A three-helix minibinder against a nucleotidyltransferase domain

The target is a polymerase nucleotidyl transferase domain-containing protein from Euryarchaeota, and the site chosen on it poses a mixed chemical problem. One end is rich in basic side chains, the other in acidic ones, and between them lie a proline, a leucine and two tyrosines. A binder has to cover the greasy middle while placing the right charge at each end. Everything said here about structure and binding is calculated, not measured, and whether any of these designs binds in reality is unknown.

Target sequence: MDEKTVGKVEELLESIAEEEGLELEEVIVFGSRAREDYGEESDIDILIVSEDFVDVSKPKRSRELYLKWDYENLPEPEFICLTPKEFSEKRSRKPHIVRTAAKEGTAIV

Starting binder, 83 residues: NEDEKKVKREKKKARHIFLWYFSYLLEKLAEVDEDDEEKKEIIIKKLQELVSLFQEVMNAENAADAKKAIDNFLKEADKLLDQ

Modelled complex:
């Protein structure tokens, strides 16, 4: 993923997080964009870790991220939102998507 | 044109949220005791309502209608999850 796109994603996520009172502890881009094996229309897979997701149901964790995403200037996102506890547990176990993201992803926060 | 692009973006937002909410209700349905038909029926009705709300978003033909349909979808979908 090019440096310009990384910067836009980071700035956008930091802006959304500030508006929502969300502390971003980890932000990891993974999948094809982390491997630089992507087309222009490929989704951007993003793993977000925050203690603020504790006691938030999984479907509501990513809601504002999808609502505030810049679809005009950025690839369509696919979010995985975890607490630090969930991230620690899943990166060493199944499902493999979280473990792969932790091993092969590009951290941007 | 710009209106068509805006409608497309609004529908993308709704699709992501719909899929997460739909999956959550399916998990709740799978957790219901096999003999509790009343609770199963309640969750099935919630799933049906969520689909209907999403269909209104997908049927929108301009950005203003899509935005209105998404606002209604979010409001009513949150009620379905909080019950």
């Amino acid at each position: 993923m090019d440096e310009k796109t990384v910067g836009k994603v980071e700035e956008l996520l930091e802006s959304i997080a500030e508006e929502e009172g969300l502390e971003l502890e980890e932000v990891i881009v993974f999948g094809s964009r982390a491997r630089e094996d992507y087309g222009e229309e490929s989704d951007i897979d993003i793993l977000i870790v925050s203690e603020d997701f504790v006691d938030v149901s999984k479907p509501k964790r990513s809601r504002e991220l999808y609502l505030k995403w810049d679809y005009e200037n950025l690839p369509e996102p696919e979010f995985i939102c975890l607490t630090p506890k969930e991230f620690s547990e899943k990166r060493s176990r199944k499902p493999h998507i979280v473990r792969t993201a932790a091993k092969e992803g590009t951290a941007i926060v | 044109n710009e209106d068509e692009k805006k409608v497309k973006r609004e529908k993308k937002k709704a699709r992501h949220i719909f899929l997460w909410y739909f999956s959550y209700l399916l998990e709740k349905l799978a957790e219901v005791d096999e003999d509790d038909e009343e609770k199963k029926e309640i969750i099935i009705k919630k799933l049906q309502e969520l689909v209907s709300l999403f269909q209104e978003v997908m049927n929108a033909e301009n950005a203003a209608d899509a935005k209105k349909a998404i606002d209604n979808f979010l409001k009513e979908a949150d009620k379905l999850l909080d019950q």

On the target, Lys58, Pro59, Lys60, Ser62, Arg63, Tyr66 and Leu67 lie in helices, Tyr71, Glu72 and Glu76 in loops, and Pro77, Glu78 and Phe79 in strands. The binder meets them with its first and third helices. In the starting model, binder Trp20, Tyr21 and Tyr24 rest on Pro59, while Ile17 and Leu74 cover Leu67. Binder Asp78 and Asp82 form salt bridges with target Arg63 and Lys60, and binder Arg15 pairs with target Glu76. This design is the first running best.

The first variant is Lys13Ile + Asp78Glu. Its predicted outcome for engagement of the target is a large loss, and the starting design remains the running best. Lys13, on the first helix, hydrogen-bonds through its side chain to the backbone of target Leu67 and lies against Leu67 and Tyr71. Asp78, on the third helix, pairs with target Arg63. Neither new side chain can be placed reliably. Isoleucine cannot make the lysine's hydrogen bond, which may contribute, but the two changes cannot be separated here.

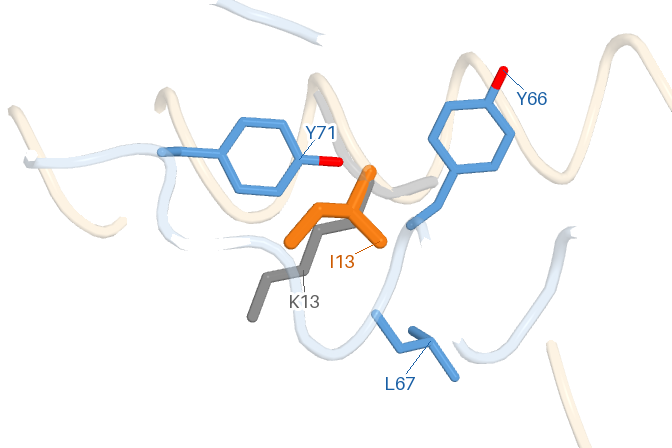
Binder change Lys13Ile, old side chain gray and new one orange, laid onto the earlier design's pose beside target Tyr66, Leu67 and Tyr71 in blue. Here and below, any dashes link polar atoms that lie close in one sampled model; the description keeps to bonds found in a majority of the models.

Next comes Arg15Gln on the first helix. With it, predicted binding comes out about equal to the running best, which is kept. Arg15 forms a salt bridge with target Glu76, and the uncharged glutamine holds no lasting contact. In the same model, binder Lys12 picks up a salt bridge with Glu76, which probably makes up for the lost charge pair. Tyr21 also gains contact with target Lys60, while Trp20 gives up Lys58.

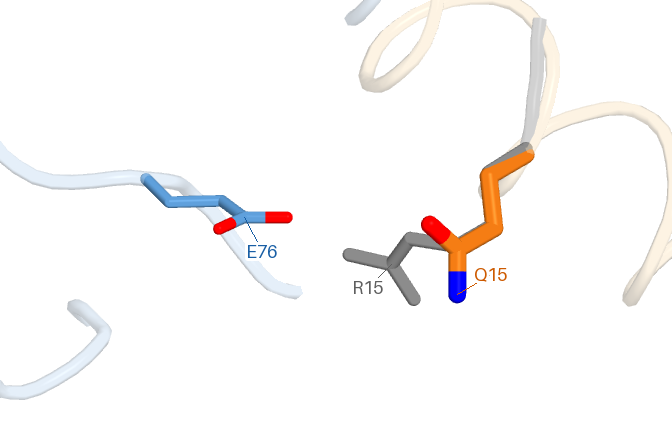
Binder change Arg15Gln near target Glu76.

The next variant is Tyr21Leu, also on the first helix. Of the two, the running best is predicted to be the better binder, by a wide margin, and it stays in place. Tyr21 rests on target Pro59, and the leucine has no dependable modelled position there. Leucine lacks both the aromatic ring and the hydroxyl, so losing either or both may be the cause.

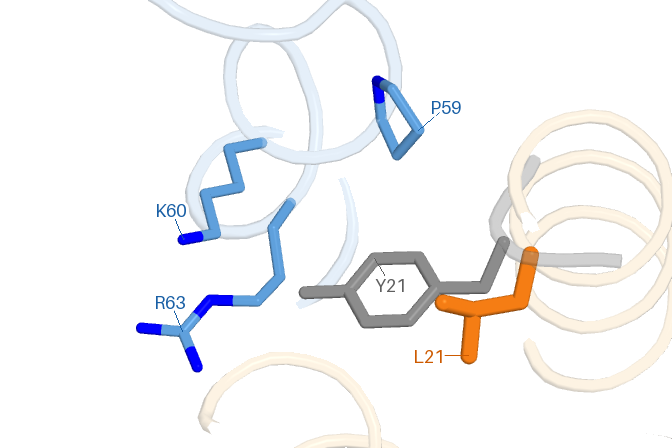
Binder change Tyr21Leu, with target Pro59, Lys60 and Arg63.

Tyr24Phe, one helical turn further along, removes a single hydroxyl. Within the binding region of the binder, this change is predicted to favor binding, a clear improvement, and the variant becomes the running best. The ring rests on target Pro59 both before and after. A likely reason is that phenylalanine keeps the aromatic contact without a polar group to bury. Around it, Tyr21 gains contact with target Lys60, while Arg9 loses Glu72 and Trp20 loses Lys58.

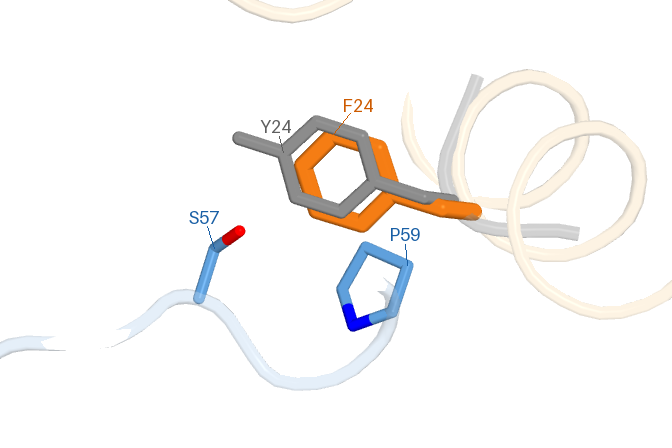
Binder change Tyr24Phe, with target Ser57 and Pro59.

Trp20Tyr + Tyr21Gln alters two neighbors on the first helix. Carrying both, the binder is expected to attach much less firmly, and the running best is unchanged. Tyr20 touches Lys58, Pro59 and Ser62 on the target, more residues than Trp20, which met only Pro59. Gln21, by contrast, keeps just a glancing contact with Pro59 and loses Lys60. Glutamine is a poor aromatic substitute, which may matter, though either change could be responsible. New contacts from Lys12 to Glu76 and from His16 to Tyr71 and the backbone of Pro77 do not rescue the prediction.

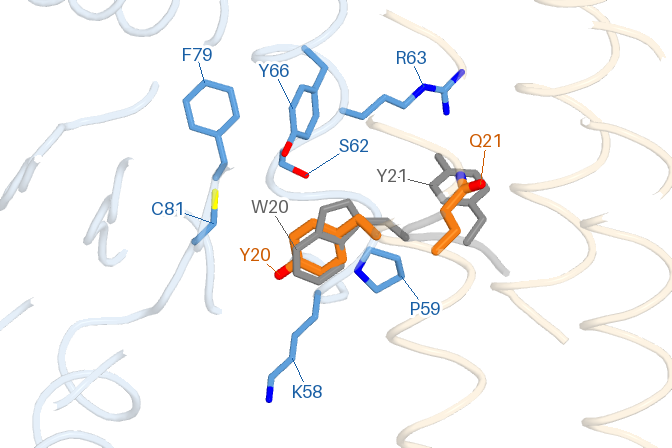
Binder changes Trp20Tyr and Tyr21Gln, with target residues including Lys58, Pro59, Ser62 and Tyr66.

Asp78Asn is a single change on the third helix. Its predicted outcome for engagement of the target is a large loss, and the running best stands. Asp78 pairs with target Arg63 and also touches Lys60, whereas the asparagine has no trustworthy placement. Asparagine is close to aspartate in size but carries no charge, so the missing negative charge is the likely reason.

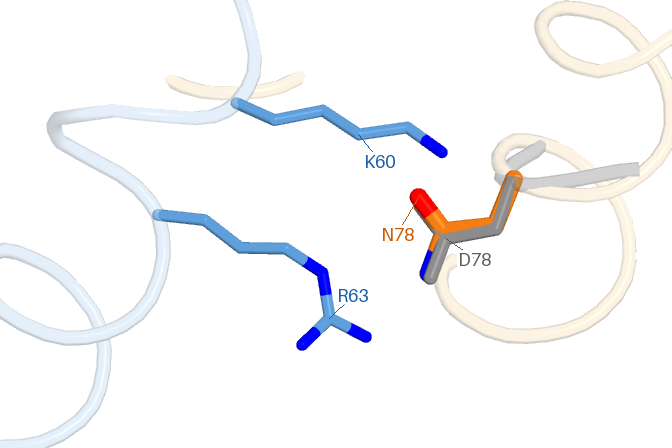
Binder change Asp78Asn, laid onto the earlier design's pose, with target Lys60 and Arg63.

In Tyr21Phe + Asp82Pro, one change falls on each binding helix. With the pair, predicted binding comes out far weaker than for the running best, which is retained. Tyr21 lies against target Pro59 and Lys60, and Asp82 forms a salt bridge with Lys60. Neither replacement settles into a reliable position. Proline cannot supply the aspartate's charge, which may explain part of the loss, but the pair leaves the effect of Tyr21Phe unresolved.

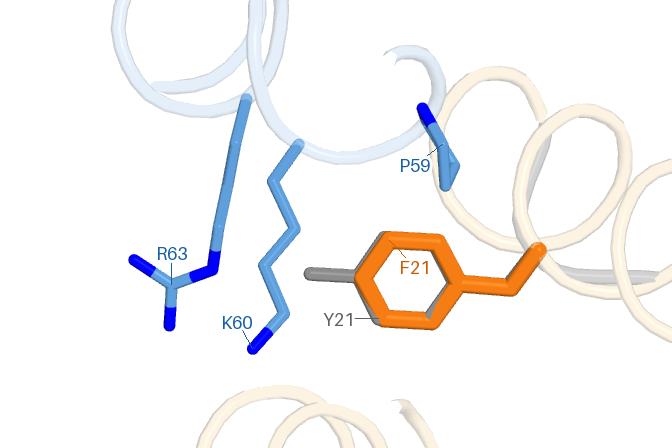
Binder change Tyr21Phe, laid onto the earlier design's pose, with target Pro59, Lys60 and Arg63.

Tyr21Trp + Leu74Glu again touches both helices. Of the two, the running best is predicted to be much the better binder of the target, so nothing is carried forward. Tyr21 holds its place on Pro59 and Lys60, and Leu74, on the third helix, covers target Arg63 and Leu67. Neither new side chain is modelled with any certainty. A charged glutamate is a poor match for Leu67, a plausible contributor, but the larger ring at position 21 could be at fault too.

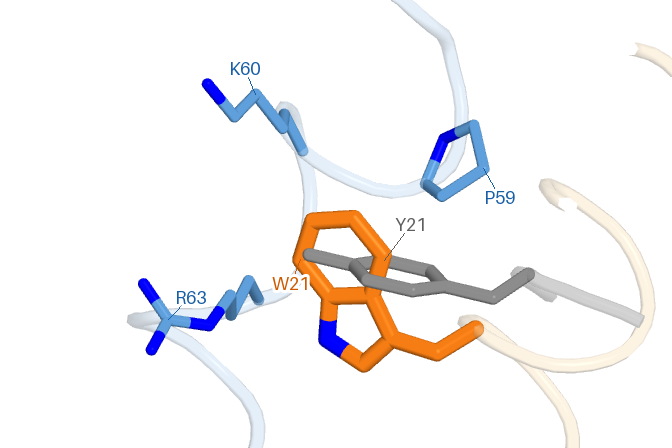
Binder change Tyr21Trp, with target Pro59, Lys60 and Arg63.

Trp20Phe tests position 20 by itself. Within the binding region of the binder, it is predicted to disfavor binding strongly, and the running best holds. The contacts do not explain this: Phe20 still rests on target Pro59 and adds Tyr66, while Arg9 regains Glu72 and His16 reaches Tyr71. The smaller ring may simply fill the space less well.

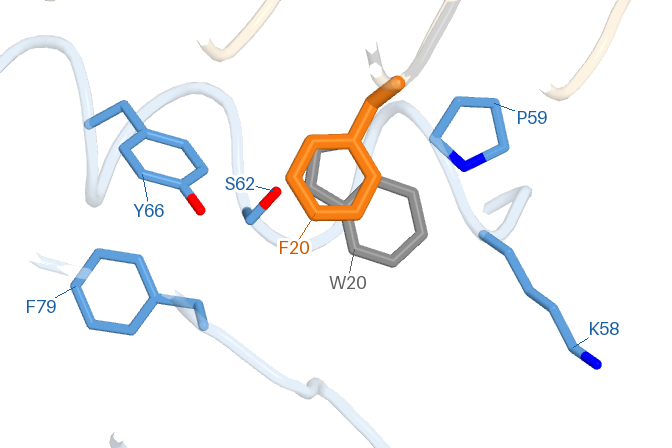
Binder change Trp20Phe, with target residues including Lys58, Pro59, Ser62 and Tyr66.

Lys12Tyr + Asp78Gly comes next. Carrying it, the binder is expected to attach far less firmly, and the running best remains. Lys12, on the first helix, lies against target Tyr71 and Glu76, while Asp78 pairs with Arg63 and touches Lys60. The model gives no dependable position for either replacement. Glycine has no side chain to offer the arginine, a likely part of the loss, though the tyrosine's share is unknown.

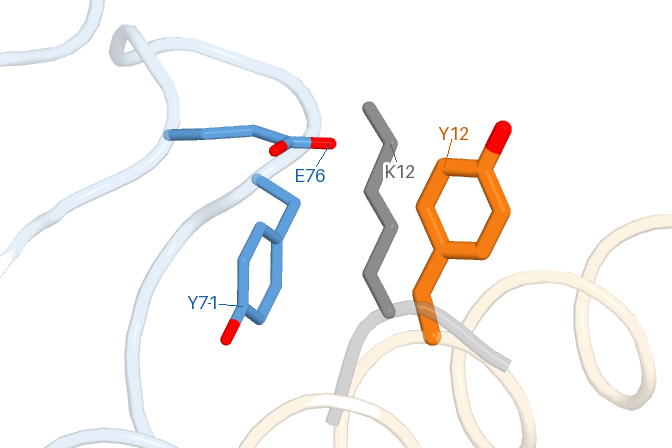
Binder change Lys12Tyr, with target Tyr71 and Glu76.

The next variant is Arg9Ala + Leu74Met. Its predicted outcome for engagement of the target is a large loss, and neither change is kept. Ala9 still touches target Tyr71 and gains Glu72, while Met74 keeps Leu67 but gives up Arg63. The wider damage is at target Lys60, which loses the contacts of Tyr21 and Leu81 and the salt bridge of Asp82. Alanine also removes a positive charge near Glu72, which may hurt, but the contacts do not show which change matters more.

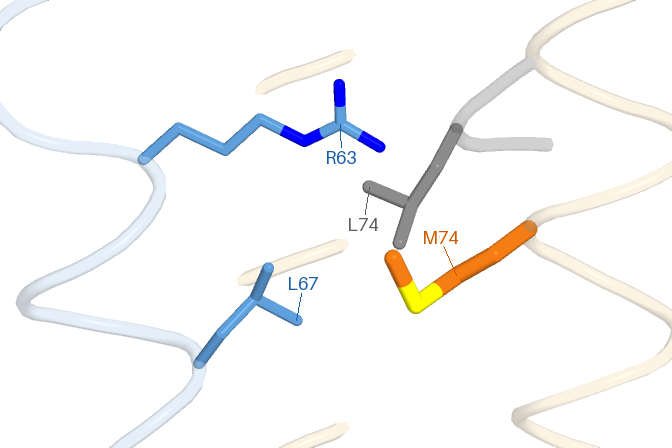
Binder change Leu74Met, with target Arg63 and Leu67.

Asp78Lys reverses the charge at position 78. With it, predicted binding comes out far weaker than for the running best, which stays. The aspartate's salt bridge with target Arg63 and its contact with Lys60 give way to a side chain with no reliable placement. A lysine facing two basic residues should be repelled, the probable reason for the loss.

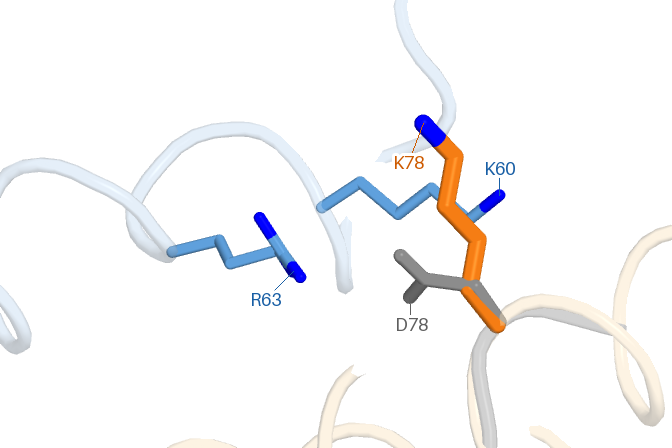
Binder change Asp78Lys, laid onto the earlier design's pose, with target Lys60 and Arg63.

Phe24Met + Leu74Val alters two hydrophobic residues, one on each binding helix. Of the two, the running best is predicted to be the better binder by a large margin, and it is kept. Phe24 rests on target Pro59, and Leu74 covers Arg63 and Leu67. Both replacements remain hydrophobic, yet neither is placed with confidence. Methionine has no aromatic ring and valine is smaller than leucine, and either difference could count.

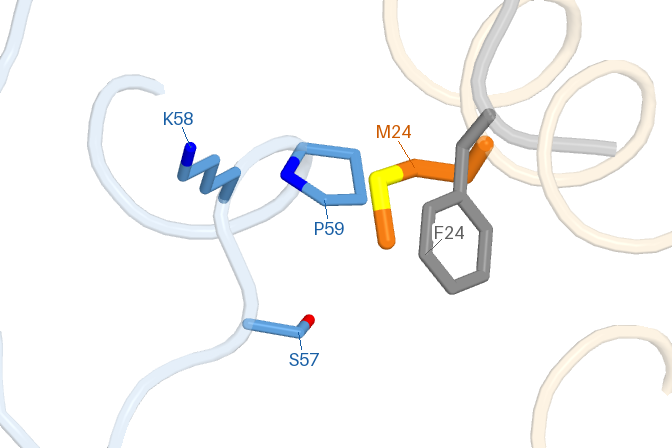
Binder change Phe24Met, laid onto the earlier design's pose, with target Ser57, Lys58 and Pro59.

Arg15Lys + Asp78Ala follows. Within the binding region of the binder, the pair is predicted to disfavor binding strongly, and the running best is unaltered. Arg15 pairs with target Glu76, and Asp78 with Arg63; neither new side chain has a settled position. Lysine keeps the positive charge, while alanine discards the negative one, so position 78 is the likelier source, though the pair cannot prove it.

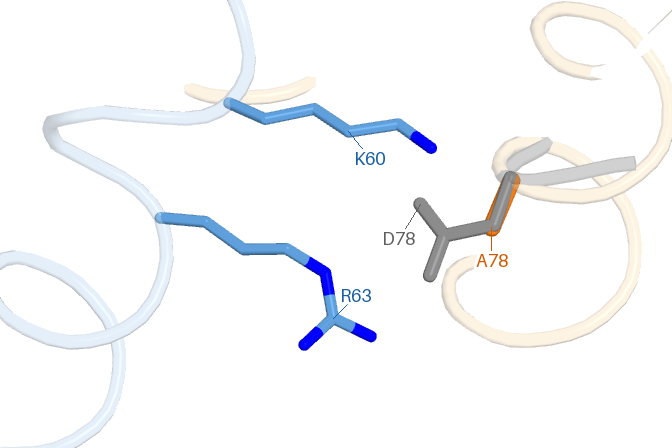
Binder change Asp78Ala, laid onto the earlier design's pose, with target Lys60 and Arg63.

Arg15Glu + Leu74Gly is another pair across the two helices. Carrying it, the binder is expected to attach less firmly, a plain loss, and the running best persists. Glu15 keeps no steady contact, and Gly74 offers only a hydrogen bond from its backbone to target Arg63, leaving Leu67 without its former partner. Losing the leucine side chain probably costs hydrophobic contact. Tyr21 also releases Lys60, while Lys12 gains a salt bridge with Glu76, His16 a hydrogen bond to Tyr71 and Arg9 a contact with Glu72.

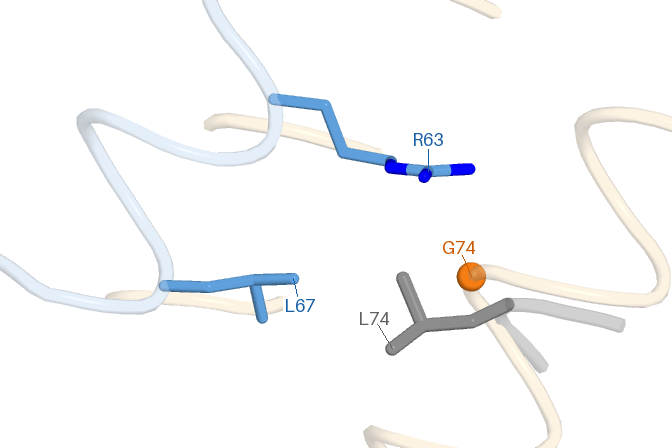
Binder change Leu74Gly, with target Arg63 and Leu67.

Leu81Asp + Asp82Leu exchanges the two residue types near the end of the third helix. Its predicted outcome for engagement of the target is a large loss, and the running best carries on. Leu81 covers target Pro59 and Lys60, while Asp82 pairs with Lys60. After the change, Asp81 makes no steady contact and Leu82 only grazes Ser57 and Pro59. The composition is the same, so the likely fault is that charge and grease now sit in the wrong places. Tyr21 also loses Lys60, and Trp20 regains Lys58.

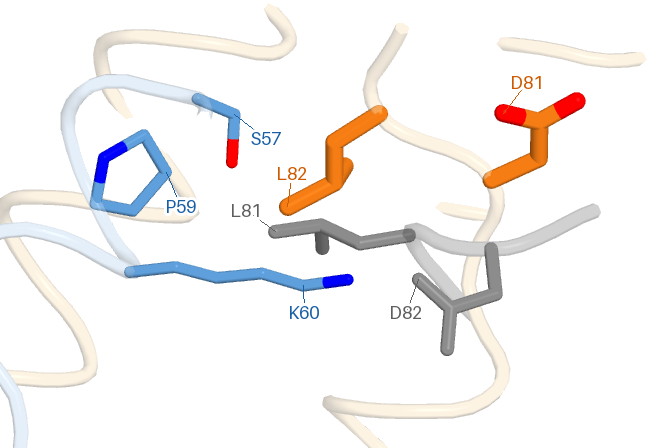
Binder changes Leu81Asp and Asp82Leu, with target Ser57, Pro59 and Lys60.

Lys5Arg + Glu10Ala changes two first-helix residues that make no steady contact with the target. With the pair, predicted binding comes out stronger than for the running best, a clear gain, and both changes are adopted. Arg5 forms a salt bridge with target Glu72, and the unchanged Arg9 gains one with the same residue. Ala10 still makes no contact. The added charge pairing probably helps, but the share owed to each change is unresolved.

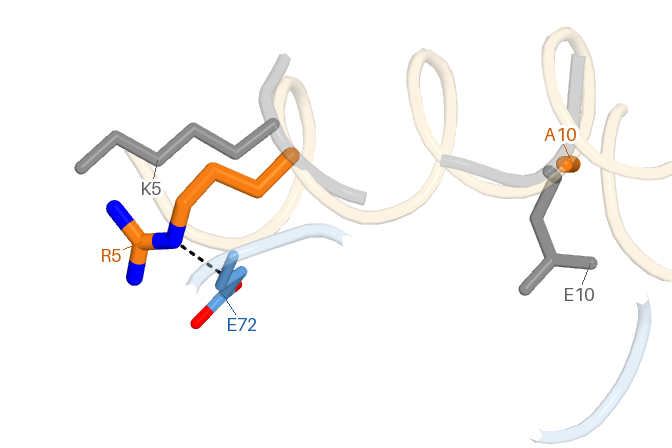
Binder changes Lys5Arg and Glu10Ala, with target Glu72.

The overall best is therefore this variant, which carries Tyr24Phe, Lys5Arg and Glu10Ala and is predicted to bind better than the starting design.

Final binder: NEDERKVKRAKKKARHIFLWYFSFLLEKLAEVDEDDEEKKEIIIKKLQELVSLFQEVMNAENAADAKKAIDNFLKEADKLLDQ

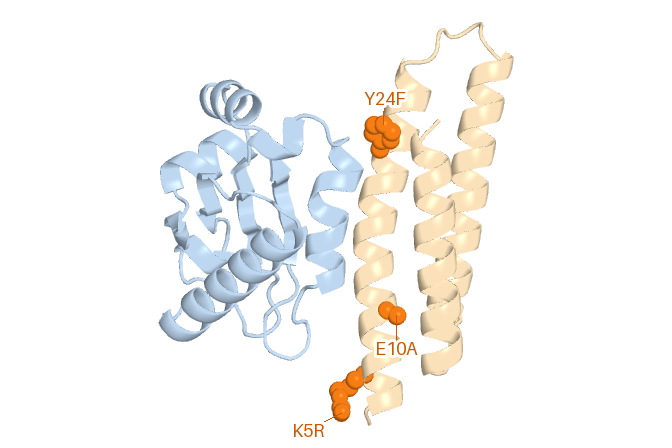
The whole final complex, target pale blue and binder pale orange, with the side chains that differ from the start as orange spheres.

What this target wants from a binder, as far as the predictions go, is an aromatic patch over Pro59 flanked by matched charges. They favor tryptophan at binder position 20, where phenylalanine alone costs a great deal, and tyrosine at 21, where leucine alone does the same. Phenylalanine beats tyrosine at 24. The other replacements at 21 and 24 came in pairs, so they support these preferences only loosely.

At the basic end, the predictions most clearly favor aspartate at position 78, facing Arg63. Neutral asparagine and positive lysine each bring a large loss on their own, and glutamate, glycine and alanine fared badly in pairs. Aspartate at 82, facing Lys60, and leucine at 81 and 74 also look worth keeping, but every test of those three involved a second change.

At the acidic end, the predictions favor positive side chains toward Glu72 and Glu76. Arginines at 5 and 9 both reach Glu72 in the best design. Arginine at 15 appears replaceable by glutamine, perhaps because Lys12 can cover Glu76. Lys13, with its hydrogen bond to the backbone of Leu67, is best left alone, although its only test was paired.

The things to avoid are neutral or positive residues facing Arg63, loss of the large aromatic side chains at 20 and 21, and exchanges that put charge where grease belongs. Contact with the right residue is not enough by itself, as phenylalanine at position 20 shows.